Researcher: A binder at this site has a twofold chemical problem: it must satisfy the backbone hydrogen-bonding groups of exposed strands and cover the nonpolar side chains between them. The target is a YjbQ family protein from Chloroflexota, possibly one domain of it.

Target sequence: MGKFRFTALIQHTTFSVIINENEPLLIKDVQHFLERSAPKDAYYGHNDFELRTVSMRPNECPNGHAHCQHLILGTSEIVPVIDGNPLLGEFQRVFLVELDEPKPRQIAIQVMGL

Starting minibinder, 67 residues: MAEIITIDDIRLEKDADGNLRLILRFVNEKGESAETSNLIDPDKFLFIYDLDVNAEDLPDQVKEHAQ

In silico complex, binder last:
């Protein structure tokens, strides 16, 4: 098997990948932290569709909070894979996190030799 | 609220023909799981997965992107 590096890169700026513990109460705490840090109902210039001209799409919904939450969580993760197994701590799990409205998303995964 | 899909296992395995494969196990919030298996060749190390956290069931939530 040898040594490899699993690398995940999210293909969007409102969808994230993180490593944390898969504990249901902690997951709720993280969700509340994201909402407190970048609330959906706050003002974001990105949502000001009368001012914004760059990257406009038809029927775009307000998603400034999701971009800010994405900045907090991040867009990539790296996991070493040793002898076919991920080098993760006992409580570490990889999460894919939808921060905006539900929609099709893509994740790019690269496996590289060490 | 943020919605999640967990990758709860990452493995590299050899198949019966001796080819190296990337194995990922996805688990949704309902506890449903599915494994994907992708052939790794020397010239291609990149895999794309299509994800939709609101699709009805996990097979529709996570799909290998065909090249």

How does this design meet the site?

Modeller: The structures and binding effects here are all computed, not measured. The binder's first strand pairs with target V94, L96 and E98, while its fourth pairs with target R105, I107 and I109. Nonpolar side chains from its second strand cover target F4, F6, L96 and V111. Each candidate is compared with the incumbent, the best design up to that point.

Researcher: What does the binder mutation L22Y, in the second strand, do?

Modeller: Predicted affinity is higher, and this candidate becomes the incumbent. Leucine rests against target V111, whereas tyrosine reaches both I109 and V111. The larger ring plausibly covers more nonpolar surface in this setting.

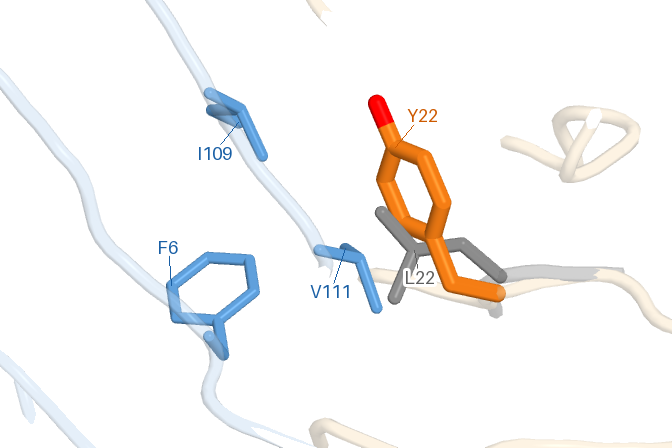
L22Y beside target F6, I109 and V111, with the old side chain gray, the new one orange and target residues blue. The close-ups each come from a single predicted structure, whose polar contacts are dashed; some don't hold up in repeat predictions, and the text doesn't count them.

Researcher: And L46N in a loop, together with D50N in the fourth strand?

Modeller: The pair is predicted to be strongly beneficial, and both are carried forward. Position 46 gives up packing against target A108 and only grazes I109, Q110 and V111, while position 50 stays in marginal contact with target Q106. Elsewhere, binder I10 gains target V94, and binder Y22 moves from target I109 and V111 to F6. Removing a greasy side chain and a charge may let the binder settle differently, but neither mutation can be credited alone.

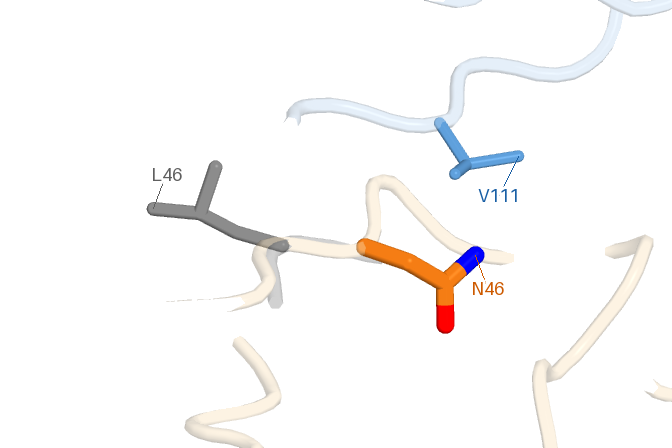
L46N near target V111, with the old binder laid onto the new pose.

Researcher: What about L12A, in the first strand?

Modeller: That candidate is less likely to bind, by the model, so L12 stays. Leucine contacts target F4, F6 and V81. Alanine keeps only F4 and the backbone hydrogen bond to target G84, so its methyl group probably leaves this patch underfilled, given its present neighbours.

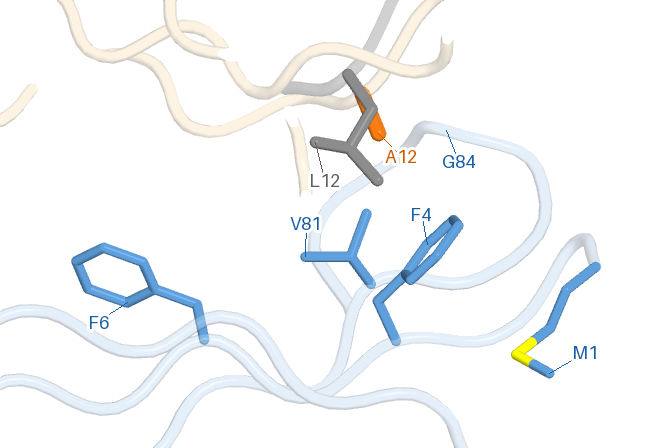
L12A among target M1, F4, F6, V81 and G84.

Researcher: Suppose serines go into the first strand, a loop and the fourth strand: E3S, N46S and D52S.

Modeller: Predicted affinity is lower, and the incumbent stands. Position 3 keeps its backbone bond to target E98, and binder S46 and S52 gain hydrogen bonds to target Q110 and Q106, respectively. However, binder I10 loses target V94 and binder L12 loses target F6. The new polar bonds, which compete with water, may not repay that lost packing.

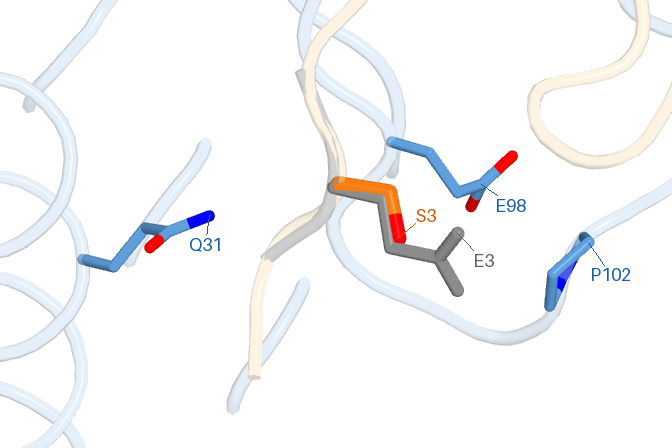
E3S with target Q31, E98 and P102.

Researcher: How about A2K near the N-terminus, I5M in the first strand and F26Y in the second?

Modeller: Together they are predicted to be strongly deleterious, and none is kept. Position 2 trades a backbone bond to target Q31 for one to E98, plus a salt bridge with target E101. Methionine preserves position 5's contacts with target L96, but tyrosine at 26 loses phenylalanine's hold on that leucine. A hydroxyl may suit that nonpolar spot poorly, though the rearranged terminus could also be responsible.

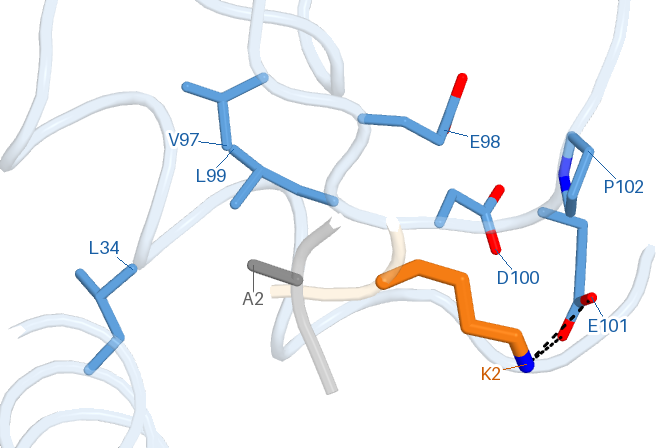
A2K with target L34 and the stretch from V97 to P102.

Researcher: What happens with K44R, in a loop?

Modeller: It is predicted to be neutral, so lysine remains. Lysine has no lasting contact with the target, and arginine merely brushes target V111 and G113. The charge is unchanged and little surface appears to be gained.

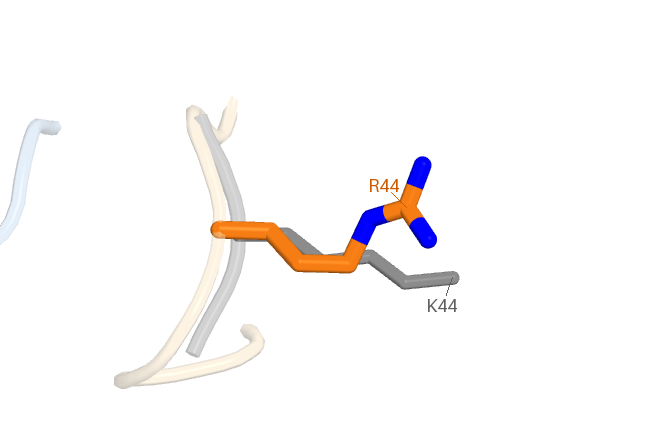
K44R, with no target residue close enough to draw.

Researcher: Take L12A and Y22L in the first two strands, with F45Y in a loop.

Modeller: By the model, this candidate is more likely to bind, and all three mutations enter the incumbent. Alanine again gives up target F6 and V81, but leucine at 22 covers target F4 and F6, where tyrosine meets only F6. Position 45 exchanges packing against target Q110 and M112 for a backbone bond to G113. Since L12A alone is predicted to hurt, its cost seems either to depend on its neighbours or to be outweighed by them.

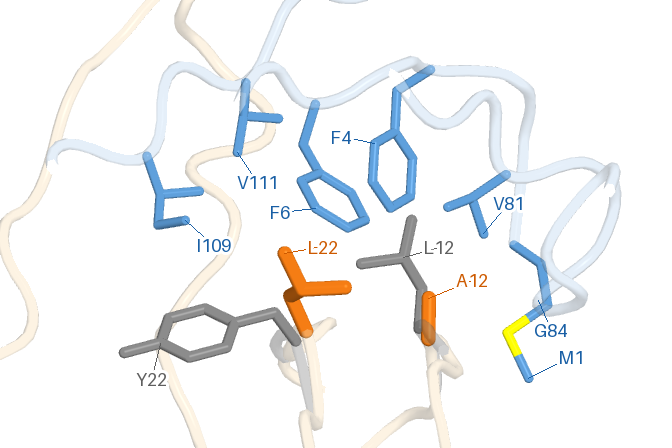
L12A and Y22L amid target residues including F4, F6, V81 and V111.

Researcher: And N19K, in the second strand?

Modeller: Predicted affinity rises, and K19 is carried forward. Neither residue makes a steady contact with the target, so direct contacts do not explain it. Binder L20 and P42 gain target F4, and binder I40 gains target V111, although binder Y45 loses its bond to target G113. The effect may be indirect, through how the binder sits.

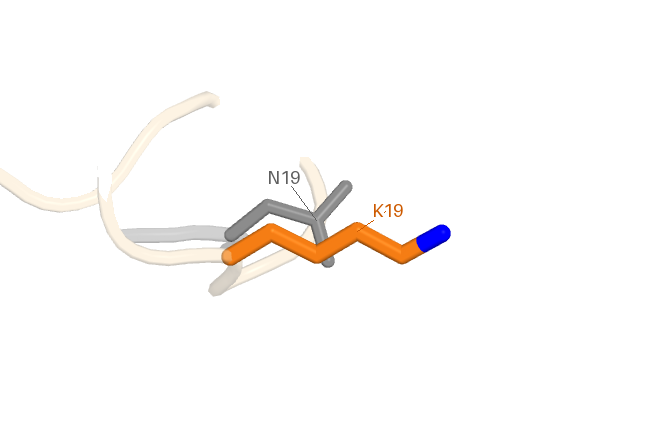
N19K, with no target residue within drawing distance.

Researcher: What do E3R and I7R, both in the first strand, give?

Modeller: A candidate far less likely to bind, by the model, and it is dropped. In the incumbent, binder E3 and I7 pair with the backbone of target E98 and V94, and the isoleucine lies against target V94 and L96. The variant cannot be placed reliably, so its contacts are unknown. Burying a charge at position 7 is a plausible cause, but is not isolated.

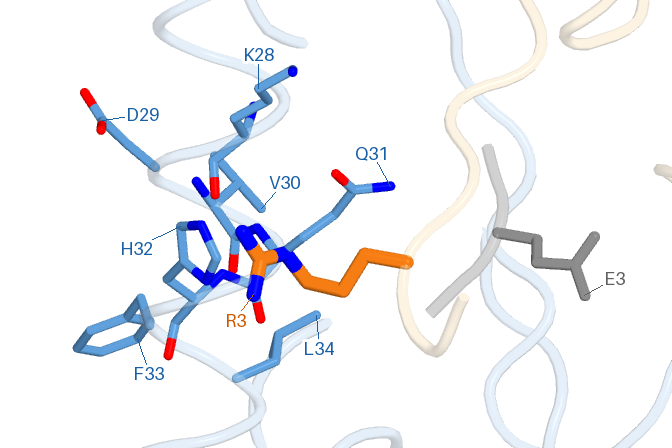
E3R, with the variant laid onto the earlier design's pose, beside target K28 through L34.

Researcher: And E3I in that strand, with E29R in a loop?

Modeller: Predicted affinity is much lower, so both glutamates stay. Isoleucine keeps the backbone bond to target E98 and adds packing against P102. Arginine loses position 29's hydrogen bond to target Q31, and binder L20 slips off target M1 and F4. Those losses may matter, as may removing two negative charges while adding a positive one.

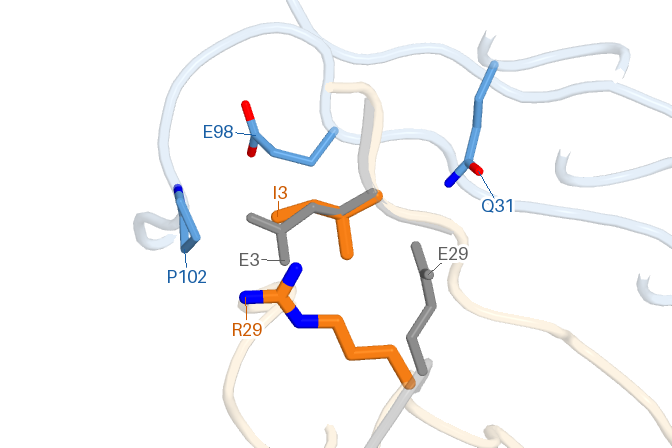
E3I and E29R with target Q31, E98 and P102.

Researcher: What about L20I, in the second strand?

Modeller: Predicted affinity is essentially unchanged, and leucine is retained. Leucine sits against target M1 and F4, while isoleucine only skims that methionine. Gains elsewhere, including binder K14 against target M1 and a hydrogen bond from binder N50 to target Q106, may compensate.

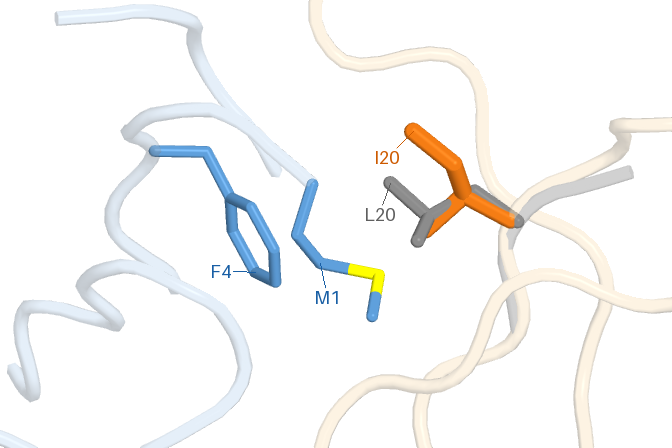
L20I next to target M1 and F4.

Researcher: How does I7V in the first strand fare with P42W in a loop?

Modeller: The combination is predicted to be deleterious and is not adopted. Valine keeps its contacts with target V94 but, one carbon smaller, no longer reaches L96. Tryptophan lies against target F4 and G113, without proline's packing against V111 or its backbone bond to G113. Either loss could account for the result.

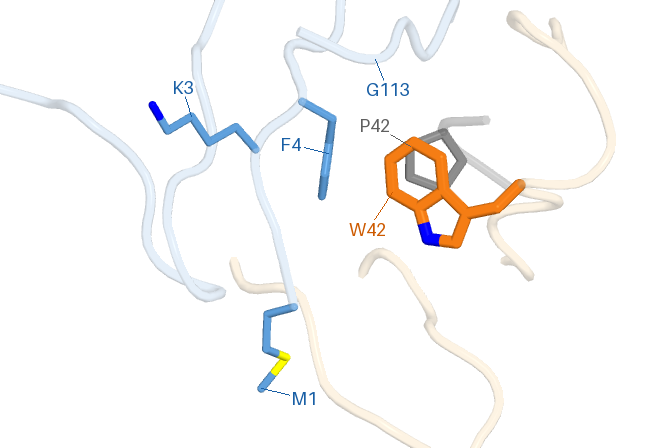
P42W near target M1, K3, F4 and G113, with the old binder laid onto the new pose.

Researcher: Consider A12Q in the first strand, V53Y in the fourth and E56M in the loop beyond.

Modeller: The model makes binding much less likely, and the incumbent holds. Glutamine retains alanine's contacts, while methionine loses position 56's contact with target P102. Valine at 53 nestles against target L96 and I107 and pairs with the backbone of R105; tyrosine abandons these for target E98 and P102. The ring may be too bulky for valine's place, though the three effects cannot be separated.

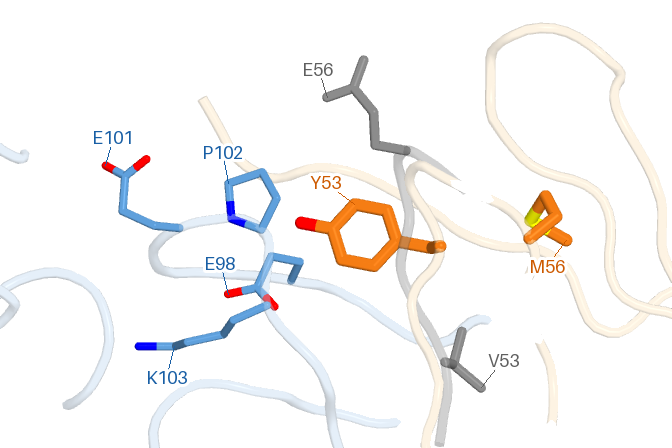
V53Y and E56M near target E98, E101, P102 and K103, with the old binder laid onto the new pose.

Researcher: What of the loop mutations E29T and A55I?

Modeller: Predicted affinity falls, so neither is kept. Isoleucine adds target P102 to alanine's contact with E98, but threonine loses the hydrogen bond to target Q31, and binder I4 also leaves that glutamine. As with arginine at 29, this suggests that glutamate's reach and ability to accept a hydrogen bond suit the target helix.

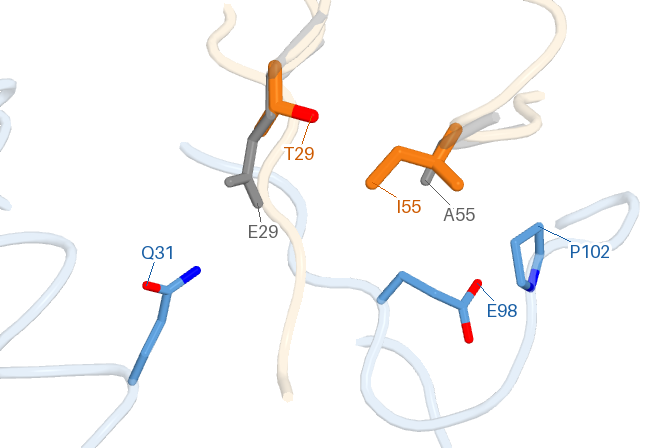
A55I and E29T with target Q31, E98 and P102.

Researcher: And I4R with A12G, both in the first strand?

Modeller: They are predicted to be highly deleterious, leaving the incumbent in place. Isoleucine contacts target I27, Q31, F95 and V97, whereas arginine keeps only I27 and F95. Glycine preserves the backbone bond to target G84 but has no side chain to offer F4. A charge in a largely nonpolar niche and a more flexible strand could both contribute.

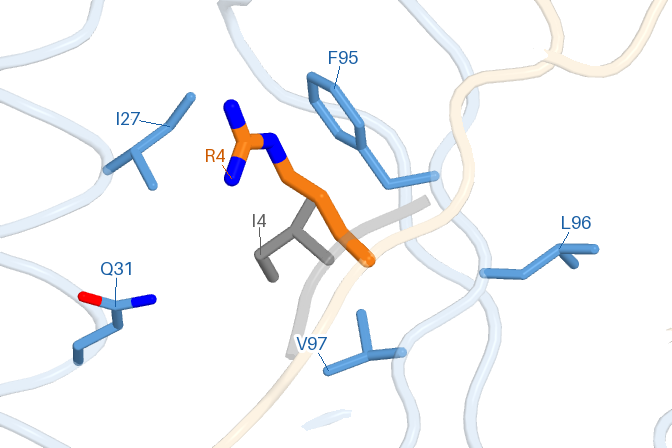
I4R among target I27, Q31, F95, L96 and V97.

Researcher: What about N46L in the loop and N50D in the fourth strand?

Modeller: Predicted affinity is far lower, and both asparagines remain. Leucine replaces a hydrogen bond to target Q110 with simple packing, while aspartate turns packing against target Q106 into a hydrogen bond. Binder L20 also loses target F4, and binder L22 loses target F6. This reverses the earlier double mutation, so the predictions prefer the asparagine pair in two backgrounds, without showing which member matters.

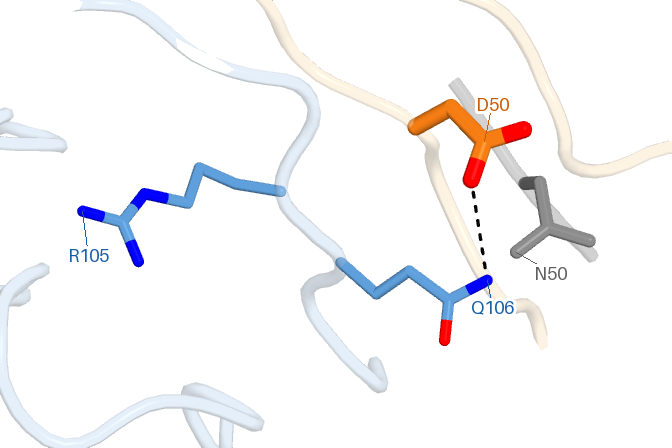
N50D near target R105 and Q106, with the old binder laid onto the new pose.

Researcher: Which design comes out best overall?

Modeller: The one carrying L12A, N19K, F45Y, L46N and D50N, with position 22 back to leucine. Its predicted affinity is far higher than the starting design's, and its interface is modelled with confidence.

Final sequence: MAEIITIDDIRAEKDADGKLRLILRFVNEKGESAETSNLIDPDKYNFIYNLDVNAEDLPDQVKEHAQ

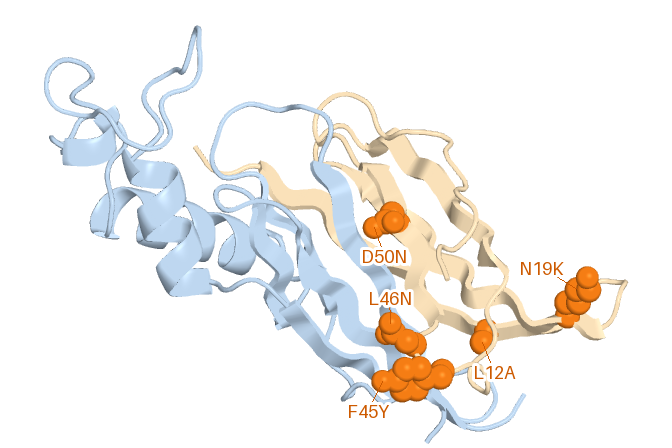
The whole final complex, with the target pale blue, the binder pale orange and side chains that differ from the start as orange spheres.

Researcher: So what does this target want from a binder?

Modeller: The predictions favor two paired strand edges with nonpolar packing between them. Binder positions 3, 5 and 7 pair with target E98, L96 and V94. Binder positions 47, 49, 51 and 53 pair with target V111, I109, I107 and R105, a register two residues away from the starting one.

For side chains, they favor isoleucine at binder positions 4, 7 and 10, phenylalanine at 26, aromatic rings at 47 and 49, and a compact valine at 53. Binder positions 12, 20, 22, 40 and 42 share the nonpolar patch around target F4 and are best chosen together. At the polar margins, the preference is for glutamate at 29, facing target Q31, and asparagines at 46 and 50. Lysine at 19 appears to help indirectly.

The predictions disfavor candidates with arginine at 4 or 7, glycine at 12, tyrosine at 26 or 53, or a replacement for binder E29, although each warning rests on combined mutations. They also argue against adding peripheral hydrogen bonds or salt bridges at the expense of central nonpolar packing.